Mutating a nanobody against a DUF3768 domain-containing protein

The surface this nanobody covers on its target, a DUF3768 domain-containing protein, is largely hydrophobic. It takes in one face of a helix, a short strand, and a loop that leads into another helix, with a few acidic side chains among them. All structures and outcomes here come from computation, not experiment.

Target sequence: MAQAIQTDTAAEQARDHMLRLLIAEQNDAFRRCLGFAALWRDHHLKGRAVVTPGFDALPMATKSALMEKVINFTDFTEENDPWEDHSFGRVEADGAAIFWKIDLYDTAYTYGATMPDCACDPDQTRRVLTLYLPSEH

Starting nanobody sequence: QVQLVEYGGGSVQAGGYLRLSCVASGSVDGIFLTGWYRQAPGKERELVASITILGTTNYADSVKGRFTISRDNAKNTVYLQMNSLKPEDTAVYYCAAVAVTRTFSEYWGQGTQVTVSS

This is the structural model for those sequences.
């Protein structure tokens, strides 16, 4: 009984970890294709990308530099990505800093997508990538 | 409002070359990323190459070393130099751009045919 329970728990943890890695892979692909819906379709991903008024107000050269860093972001650590799903990060350029985040929703954008089933299935999941200032958090 | 127009498509023999141009007009200040996609009959549209306003490029594996994307900011023009062309490169080539303002907007050209004969 105790060993069987530990074995089931270890299998569940391994499955959950593999699902988070799959979600992270999908999140990375979605982020790298920032704003290009045809590229999202090539990865069988669906969603939207949005910016906040604070991001919108930055100079275009600064926005471009920040978006480049969002696309190429790889600095995931235990502190900033504790779920290992690659859903959040911070980038800086030209003295400005922003956050980016990916939120996962159901197909109607009404409720959050939940692990393990809905969140990892691209057909059942919609992503929203948001670029925003820390002051807008 | 961004308008994209492709130029330079045509027919060439295998091993030949072509240069495509994508001229952007309208509210071009917001364009962050411009790219070339292609679609052959019966196949899905695929990325060929892209370039950001800062000059960072990305290429499909099938064209690396043969195609070069470049940008002339003064002319609001993005070029695709296609060398060592193969029959497999035959497709309609589309220019596409992403602009960021209050939202992200995606714009597409009408496409230009590239035909490579063996």
């Amino acid at each position: 009984m105790a060993q069987a329970i530990q074995t089931d728990t270890a299998a569940e943890q391994a499955r959950d970890h593999m699902l988070r890695l799959l979600i992270a892979e999908q999140n990375d692909a979605f982020r790298r294709c920032l704003g290009f819906a045809a590229l999202w379709r090539d990865h069988h991903l669906k969603g939207r990308a949005v910016v906040t008024p604070g991001f919108d107000a930055l100079p275009m050269a600064t926005k471009s530099a920040l978006m480049e860093k969002v696309i190429n972001f790889t600095d995931f650590t235990e502190e900033n990505d504790p779920w290992e799903d690659h859903s959040f990060g911070r980038v800086e350029a030209d003295g400005a800093a922003i956050f980016w985040k990916i939120d996962l929703y159901d197909t109607a954008y009404t409720y959050g997508a939940t692990m393990p089933d809905c969140a990892c299935d691209p057909d059942q999941t919609r992503r929203v990538l948001t670029l925003y200032l820390p002051s807008e958090h | 409002q961004v308008q994209l127009v492709e130029y330079g498509g045509g027919s060439v023999q295998a091993g030949g070359y072509l240069r495509l141009s994508c001229v952007a007009s309208g509210s071009v200040d917001g364009i962050f990323l411009t790219g070339w996609y292609r679609q052959a009959p019966g196949k899905e549209r695929e990325l060929v190459a892209s370039i950001t306003i800062l000059g960072t490029t990305n290429y499909a594996d099938s064209v690396k070393g043969r195609f070069t994307i470049s940008r002339d900011n003064a002319k609001n023009t993005v070029y695709l130099q296609m060398n060592s062309l193969k029959p497999e490169d035959t497709a309609v080539y589309y220019c596409a751009a992403v602009a960021v303002t209050r939202t992200f907007s995606e714009y597409w050209g009408q496409g230009t045919q590239v035909t490579v004969s063996s």

Residues are numbered sequentially along each chain, not by an antibody convention. Mutations are always in the binder, and each variant is built on and compared with the template, meaning the best design so far.

The first mutation is D29S, in CDR1, where the aspartate only grazes target M60. Predicted binding strength for the variant seems lower than for the template. The serine also just brushes M60, so the contacts do not explain the loss.

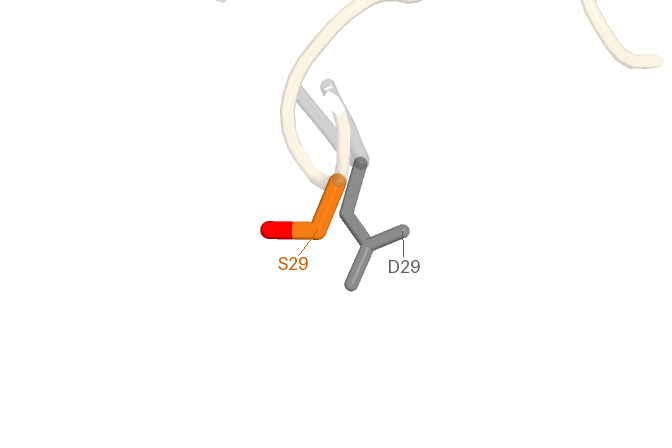
D29S is shown with no target residue near enough to draw, in the close-up colours of gray for the old side chain, orange for the new and blue for the target. The close-ups each come from a single predicted structure, whose polar contacts are dashed; the text follows the consensus of the predictions, so the two can differ.

D29T replaces the same peripheral aspartate with threonine. In the model, this variant engages the target less strongly than the template does. Contact with target M60 remains marginal. Since two small hydroxyl side chains both fall short, the aspartate may contribute through its charge or by shaping the loop, and it stays.

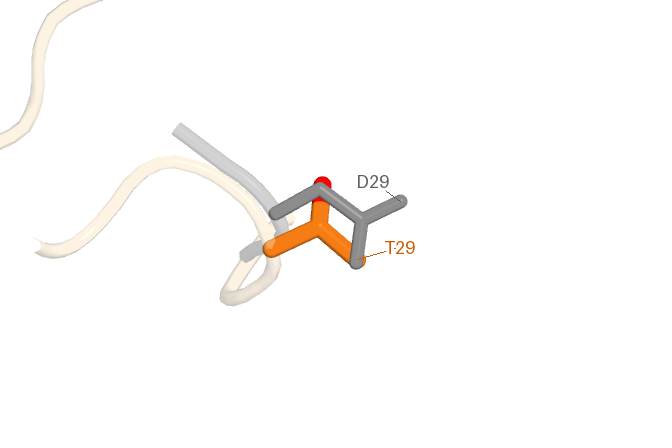
D29T is shown, with no target residue close enough to appear.

E106D shortens an acidic side chain in CDR3 that rests against target F36 and A37. The mutation is predicted to boost affinity. The aspartate keeps both contacts and adds hydrogen bonds to the backbone of target A37 and A38. Backbone NH groups at the start of a helix often lack partners, and the shorter side chain probably places its carboxylate well to meet them. Elsewhere, binder R45 gains a salt bridge with target D42, binder R102 a backbone hydrogen bond with target V51, and binder L54 a contact with target S64. This variant becomes the template.

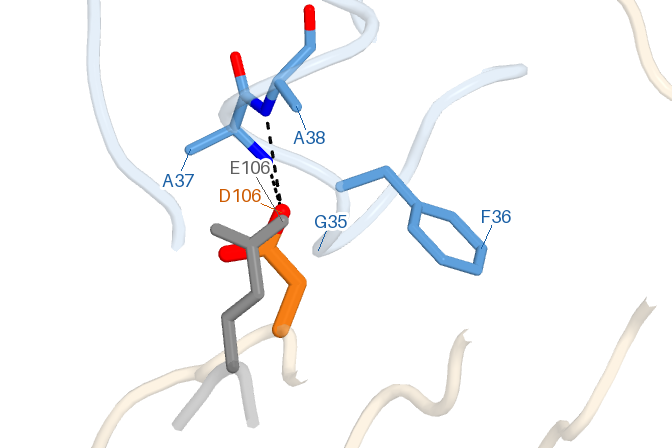
E106D is shown beside target G35, F36, A37 and A38.

I53H puts a histidine in CDR2, where isoleucine lies against target M60 and S64. Set against the template, the variant's computed binding is judged better. The histidine touches the same residues, while binder F32 gains contacts with target S64, E68 and I71. A flat, partly polar ring may suit a spot shared by methionine and serine and let F32 settle against the helix. I53H joins E106D in the template.

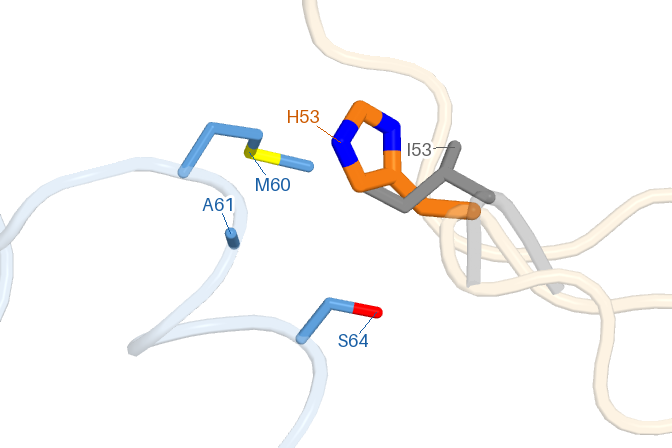
I53H is shown with target M60, A61 and S64.

L54Q changes the neighbouring leucine, which covers target A61, S64 and A65. The variant's predicted affinity is far lower than the template's. Glutamine holds on to A61 alone. These small residues likely form a shallow patch that a branched hydrocarbon covers better than a flexible amide can. The leucine is kept.

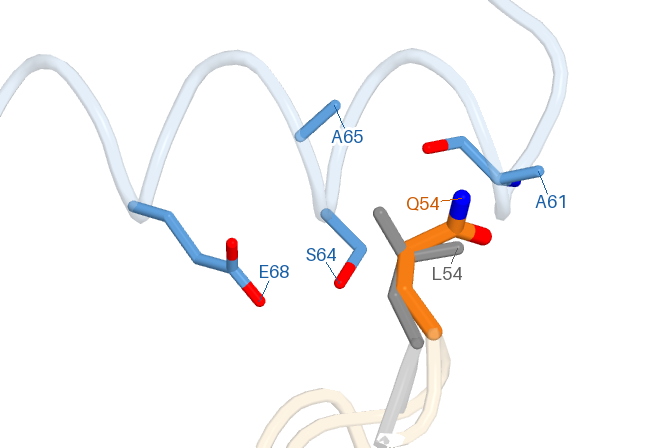
L54Q is shown facing target A61, S64, A65 and E68.

A96L enlarges a CDR3 alanine that touches target F36. Modelled binding strength comes out far below that of the template. The leucine makes no stable contact with the target, and three other interactions disappear: binder Y37 with target F36, binder R45 with target D42, and binder V100 with target M60. There seems to be no room for the extra bulk, so alanine remains.

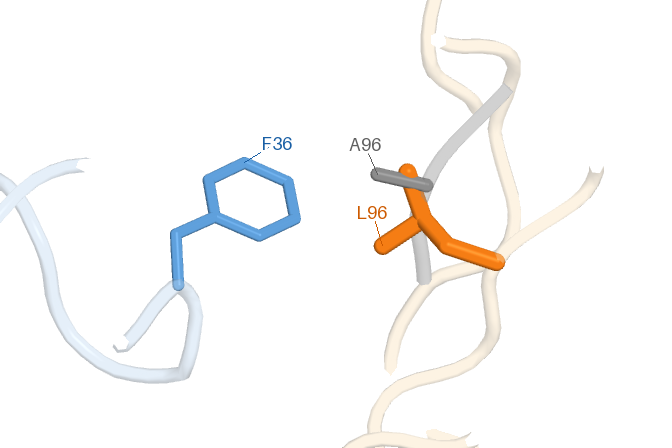
A96L is shown next to target F36.

F104L alters a CDR3 phenylalanine that nestles among target L34, G35, A49, V51 and M67, with a backbone hydrogen bond to A49. The variant is expected to engage the target about as strongly as the template does. Leucine keeps L34, A49, M67 and the hydrogen bond but loses G35 and V51, while binder D106 gains a backbone hydrogen bond with target G35. The pocket apparently needs a sizeable nonpolar group, though not necessarily a ring. With no clear gain, the template is unchanged.

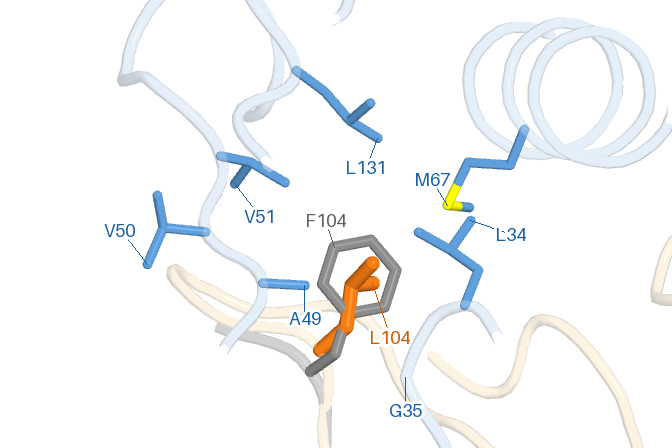
F104L is shown among target L34, G35, A49, V50, V51, M67 and L131.

L33V+T101D pairs a change in CDR1, where the leucine touches target F36, with one in CDR3, where the threonine skims target V51 and D56. Together the mutations are predicted to leave affinity roughly intact. The valine still reaches F36, and the new aspartate sits near the like charge of D56. Binder V100 trades target M60 for V51, and binder A96 loses target F36. Both changes may be mild, or they may offset each other. Neither is carried forward.

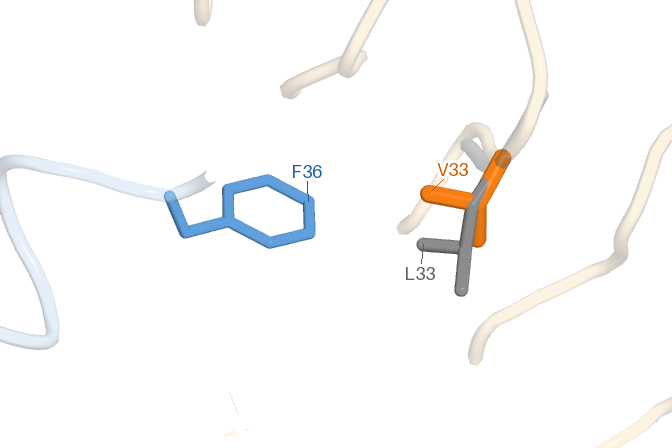
The L33V mutation is shown with target F36.

D106G removes the side chain that leans on target F36 and A37 and hydrogen bonds to the backbone of target A37 and A38. The variant's computed binding is judged far worse than the template's. Glycine has no lasting contact with the target. Binder F104 loses target G35 and binder W108 loses target F36, although binder L33 picks up G35. Together with E106D, this suggests that a short, well-placed carboxylate anchors this end of CDR3. The aspartate stays.

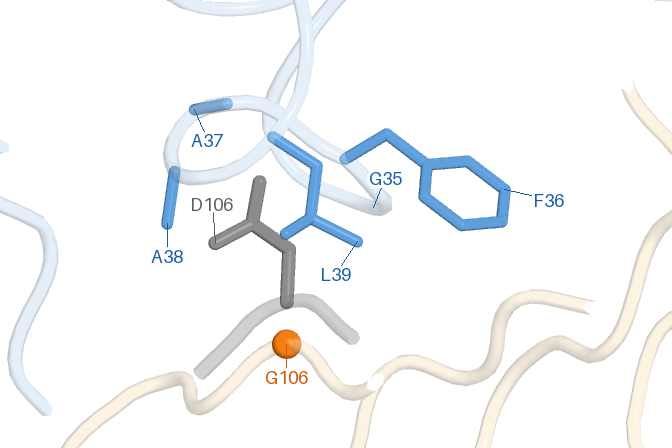
D106G is shown beside target G35, F36, A37, A38 and L39.

G30N+V98L changes a CDR1 glycine at the fringe of target M60 and a CDR3 valine lying on target G35 and F36. The variant's affinity appears higher than the template's in the prediction. The asparagine stays at the fringe, while the leucine extends its coverage to target L34, which binder F32 now touches too. Binder Y37 loses target F36, and binder F104 loses its backbone hydrogen bond with target A49. Fuller packing on the hydrophobic loop is a plausible cause of the gain, but neither mutation is tested alone. Both enter the template.

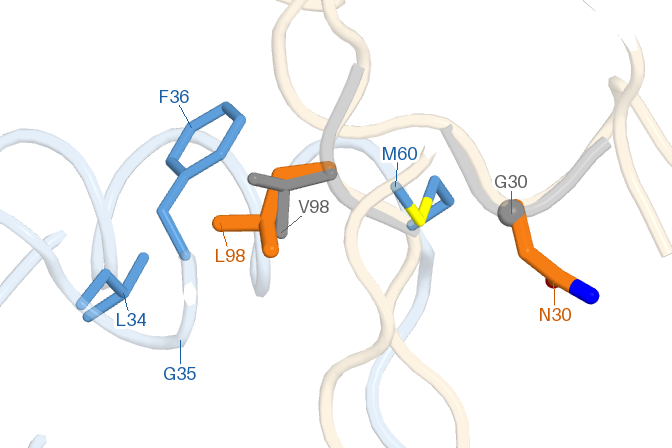
V98L and G30N are shown with target L34, G35, F36 and M60.

R102L replaces a CDR3 arginine that lies along target P53 and D56, forms a salt bridge with D56, and shares a backbone hydrogen bond with target V51. Predicted binding strength seems level with the template's. Leucine keeps the hydrogen bond and still touches D56, but the salt bridge and P53 contact go, as does the contact of binder V100 with target M60. The salt bridge may be worth little, as is common where water competes for the charges. The template retains its arginine.

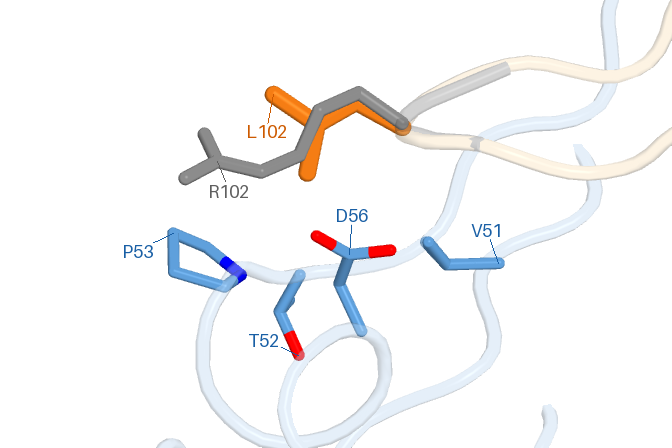
R102L is shown with target V51, T52, P53 and D56.

H53R swaps the CDR2 histidine on target M60 and S64 for arginine. The modelled variant engages the target less strongly than the template does. Arginine touches the same residues, so the contacts alone do not account for the drop. A long, charged chain that gains no salt bridge may fit less well than a compact ring. Histidine is kept.

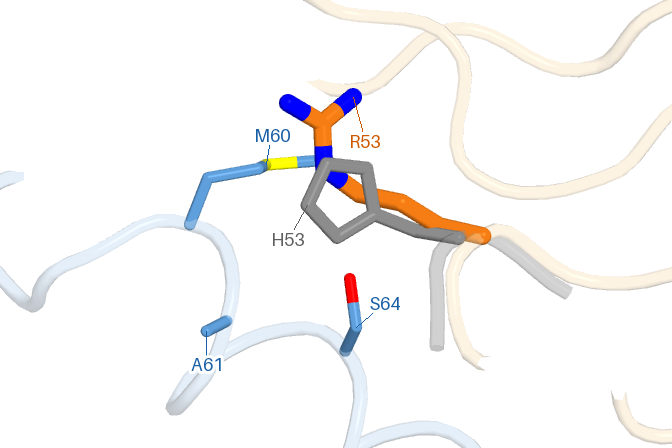
H53R is shown with target M60, A61 and S64.

L98M+T101Y changes the leucine covering target L34, G35 and F36, along with the threonine that skims target V51 and D56. The pair is predicted to compromise affinity. Methionine keeps the leucine's contacts, and tyrosine only brushes D56. Binder R102 loses its backbone hydrogen bond with target V51 and its packing on target P53 and D56, though its backbone now bonds to D56 and binder F104 reaches target V50. CDR3 may have shifted along the strand, but either mutation could be responsible, and both are dropped.

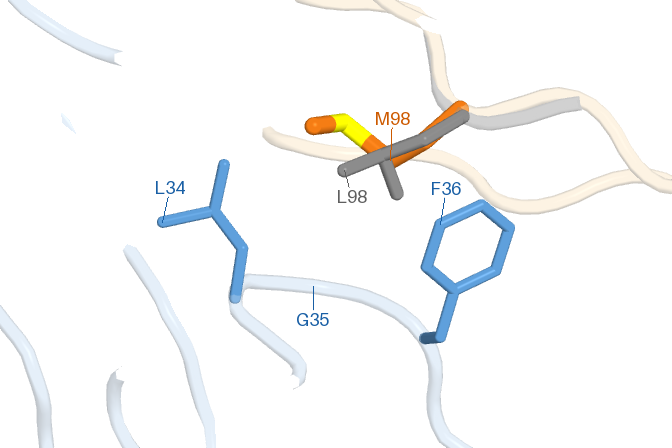
The L98M mutation is shown with target L34, G35 and F36.

F104Y adds a hydroxyl to the ring surrounded by target L34, G35, A49, V51 and M67. Compared with the template, the variant's computed binding is judged far worse. Tyrosine keeps all these contacts except G35 and restores the backbone hydrogen bond with A49. Farther away, binder R45 loses its salt bridge with target D42, which binder E44 now approaches with a like charge, and binder L54 and T56 lose packing on target A61 and E68, respectively. Since leucine was tolerated here, the likely problem is a polar tip that the pocket cannot accommodate. Phenylalanine stays.

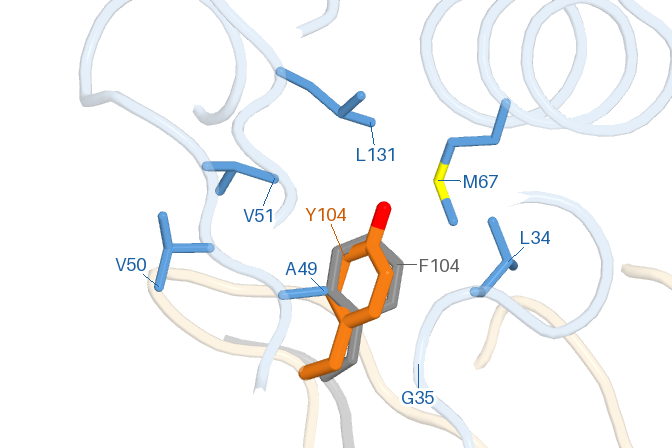
F104Y is shown among target L34, G35, A49, V50, V51, M67 and L131.

R102L+T103I again replaces the arginine paired with target D56, and also changes a threonine in light contact with target A49 and V50. The variant's predicted affinity is about the same as the template's. The leucine behaves as before, keeping its backbone bond to target V51. Isoleucine settles on target V50, and binder F104 gains V50 and its backbone bond to target A49, while binder A96 and V100 lose target F36 and M60, respectively. As R102L alone was neutral, T103I seems to add little, and the template stands.

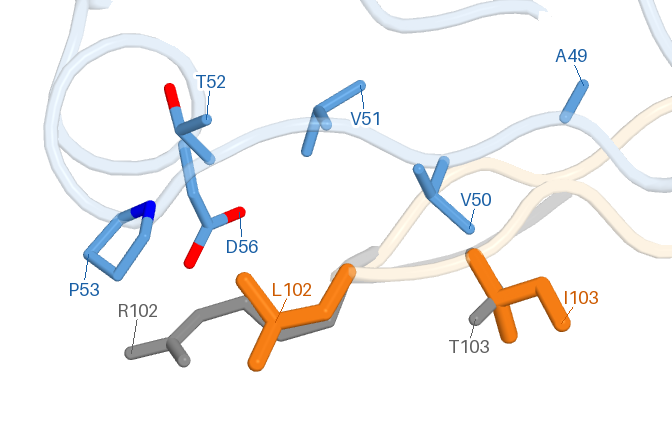
R102L and T103I are shown with target A49, V50, V51, T52, P53 and D56.

The best design overall carries G30N+I53H+V98L+E106D. Its predicted binding is far better than that of the starting nanobody, and its interface is modelled with confidence.

Final nanobody sequence: QVQLVEYGGGSVQAGGYLRLSCVASGSVDNIFLTGWYRQAPGKERELVASITHLGTTNYADSVKGRFTISRDNAKNTVYLQMNSLKPEDTAVYYCAALAVTRTFSDYWGQGTQVTVSS

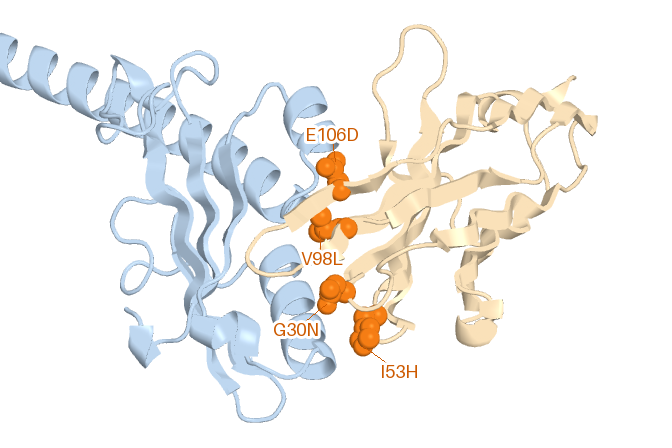
The final complex is shown with the target in pale blue, the binder in pale orange, and the side chains that differ from the start as orange spheres.

For this target, the predictions favor close nonpolar packing supported by well-placed hydrogen bonds. Around target L34, G35 and F36, they favor a small alanine at binder position 96 and leucine at 98, the latter gained only together with N30. Binder 104 needs a hydrophobe, phenylalanine or leucine, and binder 106 does best with an aspartate that meets the backbone of target A37 and A38. Along the helix from target M60 to I71, histidine suits binder 53 and leucine suits 54. Binder F32 and V100 also pack there, and binder T52 and T56 hydrogen bond to target E68, though none of these four was varied.

Binder 102 accepts arginine or leucine, both of which keep the backbone bond to target V51. The changes the predictions most disfavor are added bulk at binder 96, glutamine at 54, tyrosine at 104 and glycine at 106. Arginine at 53 and serine or threonine in place of binder D29 are also best avoided.